# Side-chain requirements of an antibody interface with the GPCPD1 homolog 1 CBM20 domain

The target is the CBM20 domain of putative glycerophosphocholine phosphodiesterase GPCPD1 homolog 1 from Caenorhabditis elegans: MDQDYKAHFKVFCSEVREWEKIHVVGSLPVLGEWNPRKSFPLTKSTDEENTFHAIVSVPSSIKEFNFRYIRVMYLDPSENNTSEPIMVLSKWETFNNARTCLIGVESQDGVARKNITDQFGS

The starting binder is an antibody Fv: VH: QVQLVQSGAEVKKPGSSVKVSCKASGYSFNRYPINWVRQAPGQGLEYLGIIYPFPRGTNYNEKFKGRVTITADKSTSTAYMELSSLRSEDTAVYYCARDDITDEGVITPGAVWGQGTMVTVSS VL: DVVMTQSPLSLPVTLGQPASISCRSSQSLLYNLGINSLYWFQQRPGQSPRRLIYQASNRDSGVPDRFSGSGSGTDFTLKISRVEAEDVGVYYCMQYLDHPATFGQGTKLEIK

Structure prediction before any mutation:
């Protein structure tokens, strides 16, 4: 039985504003199938400036997927509304082609893993 | 019904400041960004900047070199644009415009516009 | 800044005839598969601008179907299939992808 592998995203973005967050959006269901509102959130690193990362489980049957990084923000609907904040796209990566992750078969600690290191917008 | 109602026309001297108000109604003020745009007589549209009323984020067109300040007051549902160190070339109609948001979360500009505020700078 | 270039700048049209306005950007406005950050506005004499088209090709509510937008990447077109007297005004394209937002120079549509 094939196991999921772990896609480790790491991206640098110095232009991110303090009210923004970095997400990854892409072809996979876990990446929202290109819907920014279903994108996967990255966490800001405490050890590296302007660095954001996430670990995403990808089914082993997936040999290739496409993605981009987006900057998002959350808008508060009102002071009297307890519904979820509205997530909006602040900035999309601006180059023409989506990034591609191809499976390389690498195992570390017995877990299939793919490391992805990028700089926002390049 | 979504409306943006701006303050009245102003005549100013060079070197002074003007503060234009934009009162919003018919929607949740904090939910939608407001842009400011101006139009000199007989000229095209020029972008000044944006405010996100929550979390009070702003982004300005650097062509104005810090002369533009955009603020918002949630208690009155009003956005303000202040332009300092006025020059004769700042004579223009100033507009506020509210963005809209698509189902996918994309912000789209200029869905609703204020009526405009004429600012005349002359000695 | 992204430069938006409109053509023509002056467009005299006979009533009932089609009109076409071109807008070209100095960089691609495509930010999602099939979605472009390009907007069209109409400004009638003495009035505030009014949005006609969002994301290159979607008509806003209340905009007559004689208006249509097309294009992708760097080249965009606004078409009016049959010009009416009420269409007189200045038309602007606008990019909203990169800060600062920028407008084309405007196209003045007149009935000849």
């Amino acid at each position: 039985m094939d196991q999921d592998y772990k896609a480790h995203f790491k991206v640098f973005c110095s232009e991110v504003r303090e009210w923004e967050k970095i997400h990854v959006v892409g072809s996979l269901p876990v990446l929202g199938e290109w819907n920014p509102r279903k994108s996967f959130p990255l966490t800001k690193s405490t050890d590296e400036e302007n660095t954001f990362h996430a670990i995403v489980s990808v089914p082993s049957s997936i040999k290739e997927f496409n993605f981009r990084y987006i900057r998002v923000m959350y808008l508060d609907p009102s002071e009297n509304n307890t519904s979820e904040p509205i997530m909006v796209l602040s900035k999309w990566e601006t180059f023409n082609n989506a990034r591609t992750c191809l499976i390389g078969v690498e195992s570390q600690d017995g877990v299939a893993r793919k490391n992805i290191t990028d700089q926002f917008g390049s | 019904q979504v409306q943006l109602v701006q303050s009245g026309a102003e005549v100013k001297k060079p070197g002074s400041s003007v503060k234009v108000s934009c009162k919003a109604s018919g929607y949740s003020f904090n939910r939608y960004p407001i842009n400011w745009v101006r139009q000199a007589p007989g000229q095209g549209l020029e972008y000044l900047g944006i405010i996100y009323p929550f979390p009070r984020g702003t982004n300005y067109n650097e062509k104005f070199k810090g002369r533009v300040t955009i603020t918002a007051d949630k208690s009155t549902s009003t956005a303000y644009m202040e332009l300092s160190s006025l020059r004769s070339e700042d004579t223009a109609v100033y507009y506020c415009a509210r963005d809209d948001i698509t189902d996918e979360g994309v912000i789209t500009p200029g869905a609703v516009w204020g009526q405009g505020t004429m600012v005349t700078v002359s000695s | 800044d992204v430069v938006m270039t409109q053509s023509p700048l002056s467009l005299p049209v006979t009533l009932g005839q089609p009109a076409s306005i071109s807008c070209r950007s100095s960089q691609s406005l495509l930010y999602n598969l099939g979605i472009n950050s390009l907007y069209w506005f109409q400004q009638r004499p003495g009035q505030s601008p009014r949005r006609l088209i969002y994301q290159a090709s979607n008509r806003d509510s209340g905009v007559p179907d004689r208006f249509s937008g097309s294009g992708s990447g760097t080249d965009f077109t606004l078409k009016i299939s049959r010009v009416e007297a009420e269409d007189v005004g200045v038309y602007y394209c606008m990019q909203y992808l990169d800060h600062p937002a920028t407008f084309g120079q405007g196209t003045k549509l007149e009935i000849k």

Numbering runs sequentially along each chain. Binder residues are marked heavy or light, and unmarked residues belong to the target. All structures and changes in binding are predicted, not measured.

The site combines strands and loops. On the strands, heavy Y52 lies against M73, heavy I101 and heavy I107 meet V88, and heavy G105 hydrogen-bonds to L89, backbone to backbone. Light Y31 and light N32 rest on W92, while light D98 forms a salt bridge with K91. Heavy CDR1 and CDR2 reach loop residues, including R17, W19, D76 and P77. Each variant is built on the best design so far, called the reference.

## The W92 surface and surrounding loops

With light Y31F and light D98F applied, binding is presumably maintained, and the reference stays. Light F31 still lies on W92, suggesting that the tyrosine hydroxyl is dispensable. Light F98 gives up the salt bridge with K91 and touches T94 instead.

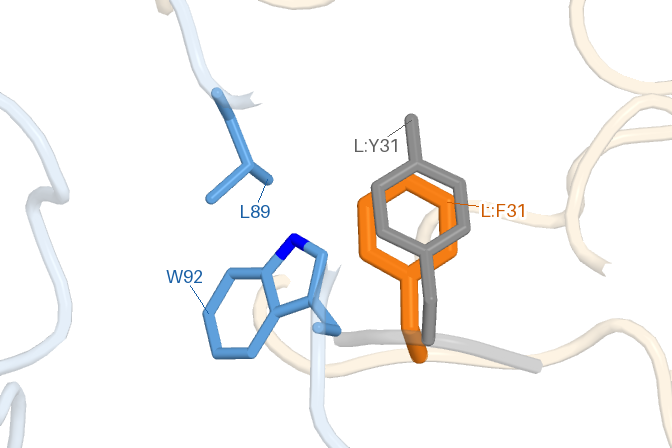
Light Y31F beside L89 and W92, with the old side chain gray, the new one orange and target residues blue. Each close-up shows one of several predicted models, with close polar atoms joined by dashes; only those that persist from model to model count as bonds in the text.

The binder bearing heavy N30H, heavy F54R and heavy G105V is predicted to engage the target about as tightly as the reference does, and is not kept. Heavy H30 meets D76, heavy R54 pairs its charge with D76 and E79, and heavy V105 preserves the backbone bond to L89. However, the pose shifts and heavy T58 loses its backbone bond to R17, which may offset these gains.

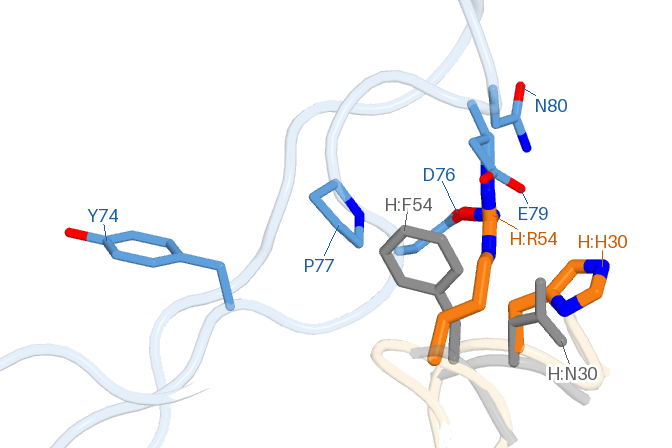
Heavy F54R and heavy N30H near D76, P77 and E79.

The binder with heavy T58I, heavy E104D and light Y31D is expected to underperform the reference by a wide margin and is discarded. Previously, heavy T58 bonds to R17 through its backbone, heavy E104 grazes P36 and R37, and light Y31 covers W92. The variant cannot be placed reliably on the target, so its contacts offer no explanation.

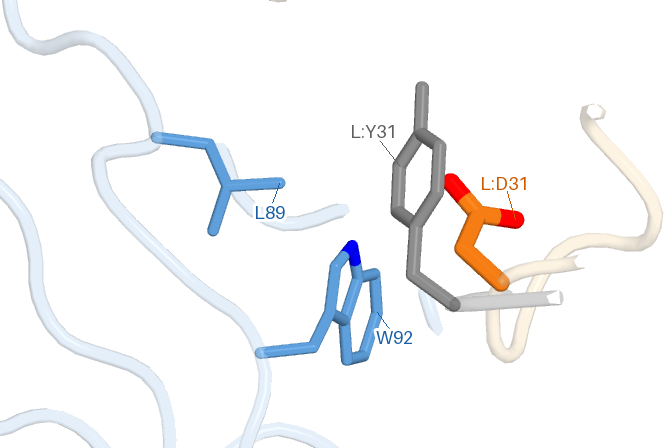
Light Y31D with L89 and W92.

With heavy Y32H, heavy D103E and light Y31D applied, predicted binding is enhanced, and this variant becomes the reference. The contacts do not show why: heavy position 32 has no stable partner before or after, heavy position 103 still only brushes R37, and light D31 touches W92 less than the tyrosine does. Light Y31D is evidently tolerable, so the preceding loss probably involves its companion replacements.

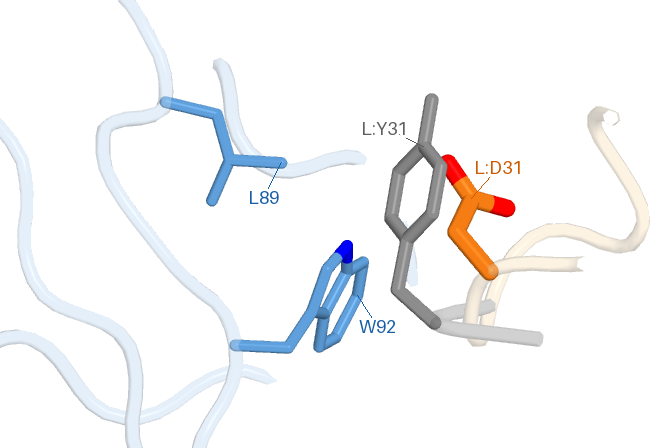
Light Y31D next to L89 and W92.

## The hydrophobic patches at P36 and M73

The binder bearing heavy T58S, heavy E103D and light L33V is modelled as engaging the target slightly less tightly than the reference, which stands. Heavy S58 loses a faint contact with W19, and heavy D103 remains peripheral. Light L33 spans P36 and W92, whereas the shorter valine reaches only W92. That lost packing may contribute, as may a lost hydrogen bond between heavy N59 and R17.

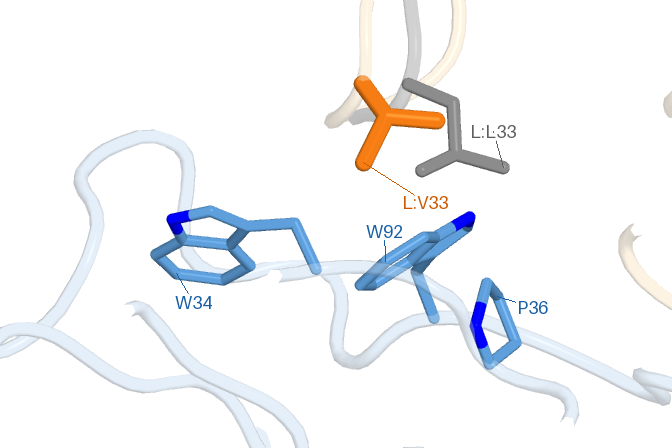
Light L33V with W34, P36 and W92.

The binder with heavy Y52L and heavy I107Y falls far below the reference in predicted binding and is dropped. The replacements remove an aromatic ring from M73 and introduce one where isoleucine meets V88. Either could disturb the fit against the strands, but there is no dependable pose to distinguish them.

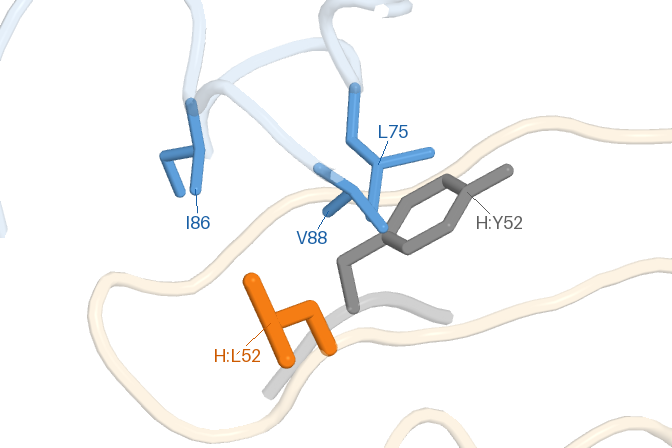
Heavy Y52L near L75, I86 and V88, with the old binder superposed on the new pose.

With heavy E103D, heavy E104D and light L33F applied, binding is presumably much reduced, and the reference is retained. Both original glutamates sit at the margin near R37, while light L33 lies against P36 and W92. The packed leucine might seem the sensitive position, but the new arrangement is too uncertain to blame phenylalanine over the paired shortening of the acids.

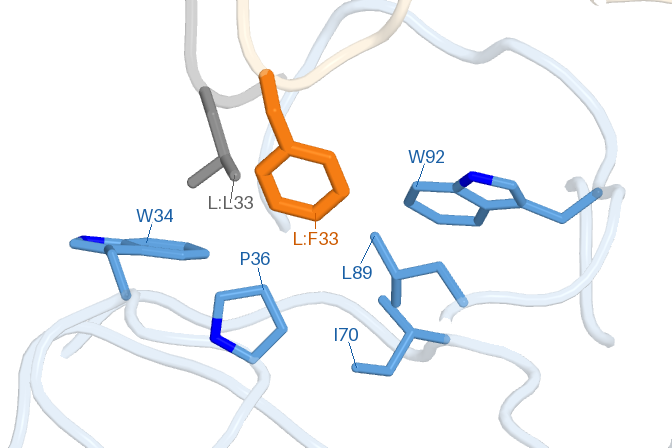
Light L33F among W34, P36, I70, L89 and W92.

The binder bearing heavy Y52W alone is predicted to hold the target less tightly than the reference does, so tyrosine stays. Tryptophan keeps the M73 contact and adds L75, but heavy I107 comes away from V88. The larger ring plausibly gains local contact at the expense of packing elsewhere.

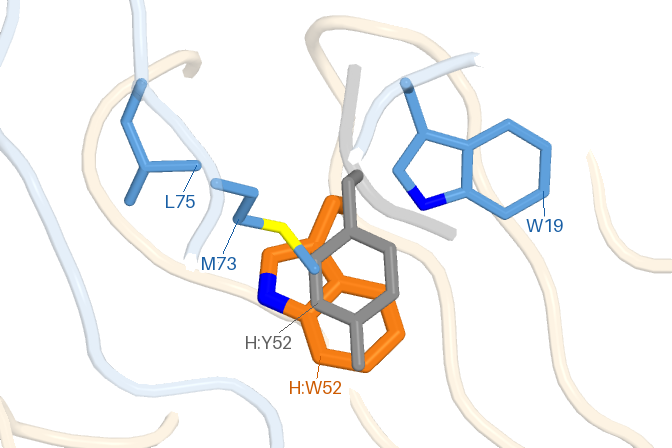
Heavy Y52W with W19, M73 and L75.

## The D76 loop and the R68 edge

The binder with heavy N30T roughly matches the reference in computed binding and is not adopted. Asparagine simply rests against D76, whereas threonine touches and hydrogen-bonds to both D76 and E79. Such bonds may yield little because polar groups must give up water to form them.

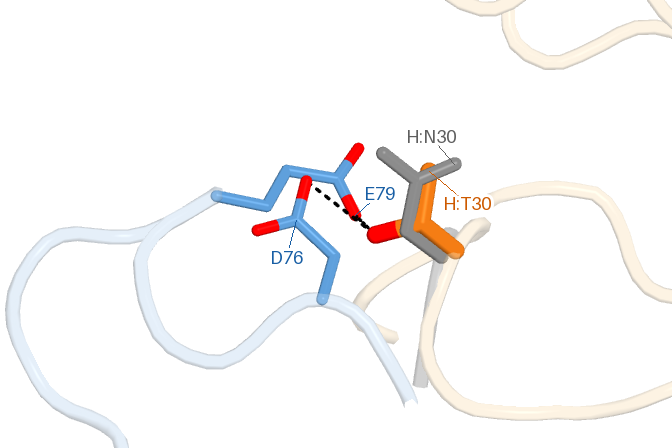
Heavy N30T beside D76 and E79.

With light N32P applied, binding is expected to be enhanced, and the replacement is carried forward. Proline loses the asparagine's hydrogen bond to R68 but stays against R68 and W92. Elsewhere, heavy R31 gains a salt bridge with D76, and heavy P33 and heavy Y52 meet L75. Because proline restricts the backbone, it may hold light CDR1 in a shape that seats the whole Fv better.

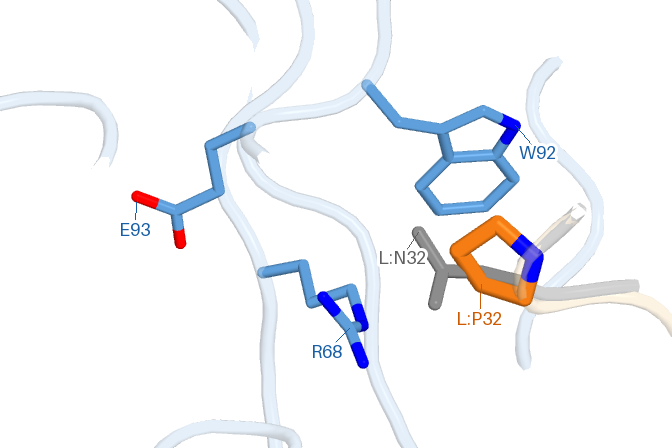
Light N32P with R68, W92 and E93.

The binder bearing heavy F54G and heavy P55V is predicted to engage the target more tightly than the reference, and succeeds it. Glycine largely gives up the phenylalanine's contact with P77, while valine keeps the proline's contact with W19 and reaches P77 too. The heavy R31 salt bridge moves from D76 to E79. A more flexible loop may let valine settle between its partners, although neither replacement is tested alone.

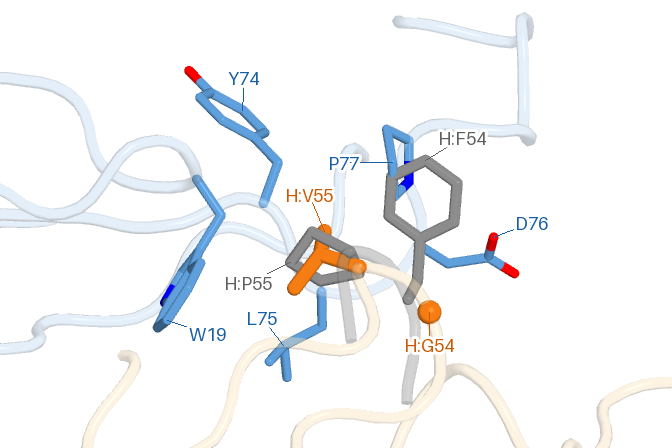
Heavy P55V and heavy F54G near W19, L75 and P77.

## The central strands and their rim

The binder with heavy G105L and light D31I is computed to match the reference, which remains in place. Heavy L105 keeps the backbone bond to L89 and adds packing against P36, R37, M87, V88 and L89. Light I31 retains W92 and adds T94. Losses elsewhere, including the contact of heavy V55 with P77, may cancel the benefit of this larger surface.

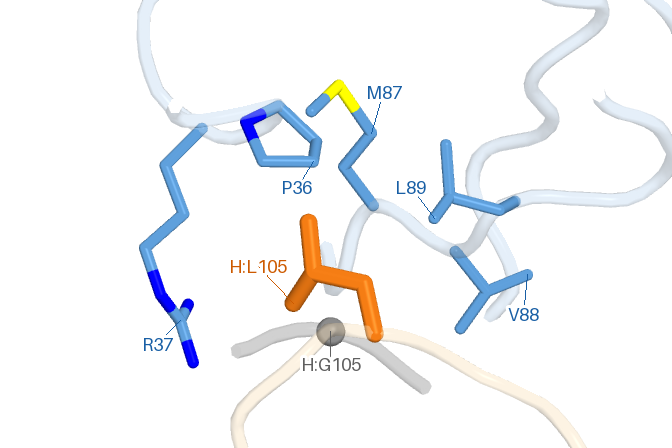
Heavy G105L among P36, R37, M87, V88 and L89.

With heavy S28R, heavy E104D and light L33Y applied, binding is presumably maintained, and none is kept. Heavy R28 exchanges a glancing contact with D76 for a salt bridge with E79, while heavy D104 stays marginal. Light Y33 preserves the leucine's contacts with W34, P36 and W92 and hydrogen-bonds to N35. An aromatic ring can therefore fit here, so bulk alone is a poor explanation for the earlier variant containing light L33F.

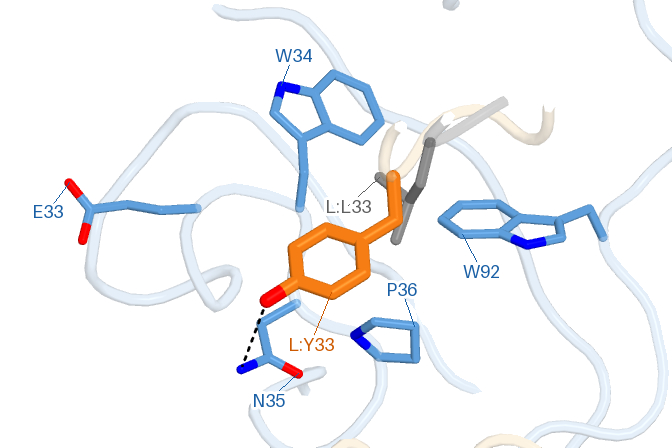
Light L33Y with W34, N35, P36 and W92.

The binder bearing heavy Y52I and heavy E104D is expected to engage the target less tightly than the reference and is set aside. Heavy I52 keeps M73 and adds W19, but heavy V55 leaves P77 and heavy R31 loses its bridge to E79. Heavy position 104 only skims R37 either way. Loss of the tyrosine is the likelier cause, given the other results at heavy position 52.

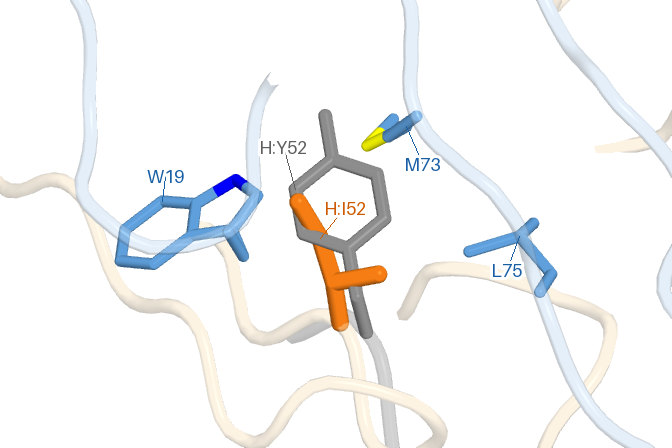
Heavy Y52I beside W19, M73 and L75.

## The loop contacts at D76, P77 and R37

The binder with heavy N30T, heavy E103D and heavy I107L is predicted to match the reference, which is unchanged. Heavy T30 trades contact with D76 for a hydrogen bond to E79, and heavy D103 still grazes R37. Heavy L107 meets V88 as isoleucine does, suggesting that a similar aliphatic side chain can serve, although heavy I101 loses L75.

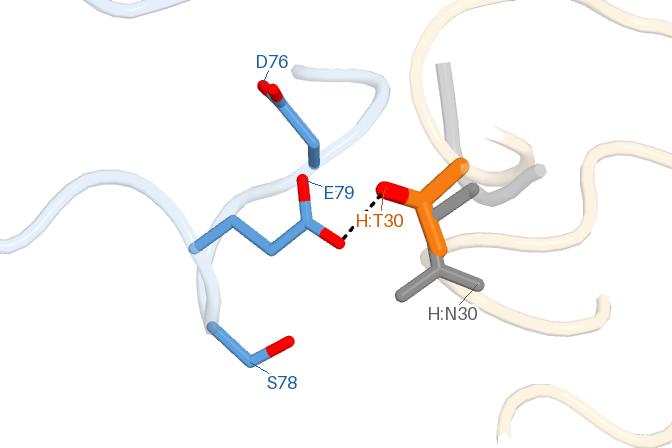
Heavy N30T with D76, S78 and E79.

With heavy N30T and heavy E104L applied, predicted binding is slightly enhanced, and both enter the reference. Threonine adds a hydrogen bond to the existing D76 contact. Leucine removes a charge near R37 and only brushes N35, P36 and R37. Since heavy N30T alone is neutral in an earlier reference, the leucine or the combination may matter, but the contacts do not settle this.

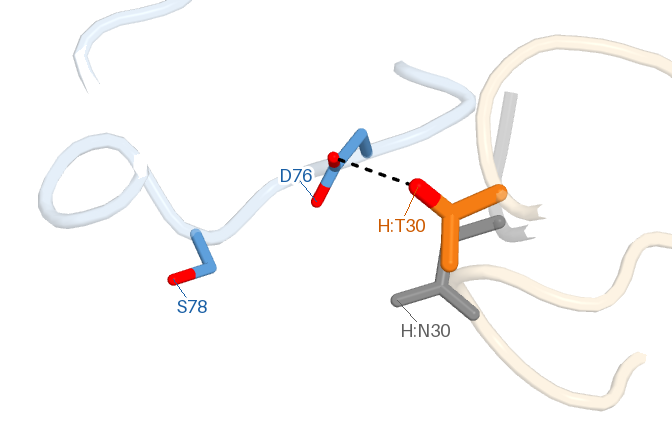
Heavy N30T next to D76 and S78.

The binder bearing heavy G54F and light D98E is modelled as engaging the target about as tightly as the reference, and is not adopted. The restored phenylalanine lies against L75 and P77, which glycine scarcely reaches, while heavy V55 loses P77. Light E98 preserves the salt bridge with K91. Glycine at heavy position 54 thus seems inessential, perhaps because either neighbour can cover P77.

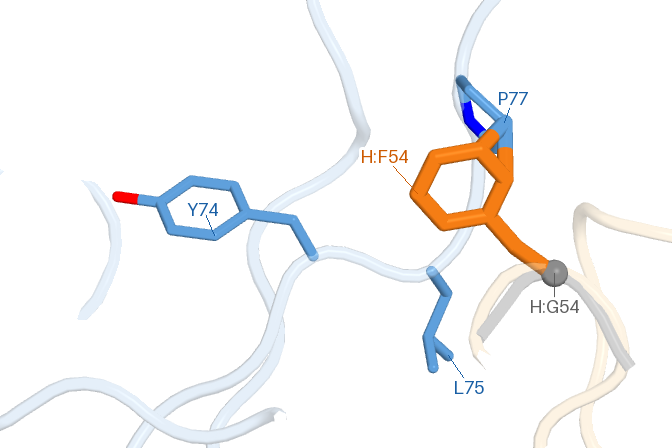
Heavy G54F with Y74, L75 and P77.

## The interface as a whole

The best design carries heavy N30T, Y32H, F54G, P55V, D103E and E104L, together with light Y31D and N32P. Its interface is modelled with confidence, and it is predicted to bind far better than the starting Fv.

Its sequence is: VH: QVQLVQSGAEVKKPGSSVKVSCKASGYSFTRHPINWVRQAPGQGLEYLGIIYPGVRGTNYNEKFKGRVTITADKSTSTAYMELSSLRSEDTAVYYCARDDITELGVITPGAVWGQGTMVTVSS VL: DVVMTQSPLSLPVTLGQPASISCRSSQSLLDPLGINSLYWFQQRPGQSPRRLIYQASNRDSGVPDRFSGSGSGTDFTLKISRVEAEDVGVYYCMQYLDHPATFGQGTKLEIK

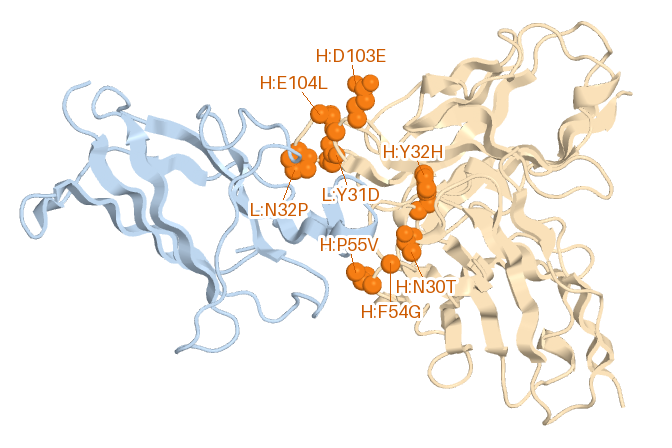
The final complex, with the target pale blue, the binder pale orange and side chains that differ from the start as orange spheres.

The predictions favor a hydrophobic centre on the target's strands: tyrosine at heavy 52 against M73, and aliphatic side chains at heavy 101 and heavy 107 against V88. Heavy 105 supplies a backbone bond to L89 that persists with glycine, valine or leucine. Around W92, they favor proline at light 32, the only gain traced to a single replacement, and a side chain at light 33 that also reaches P36, such as leucine or tyrosine.

On the loops, the favored design places valine at heavy 55 between W19 and P77, threonine at heavy 30 against D76, and heavy R31 on I86. Heavy N59 and the backbone of heavy T58 hydrogen-bond to R17. Either acid at light 98 pairs with K91, though that bridge appears dispensable.

The predictions argue against replacing heavy Y52 and, more tentatively, against shortening light L33. Heavy T58I, heavy I107Y and light L33F warrant caution, although each appears only alongside other replacements. Extra hydrogen bonds or salt bridges to D76 and E79 repeatedly leave predicted binding about the same, so a new contact is best judged together with the packing that it preserves or displaces.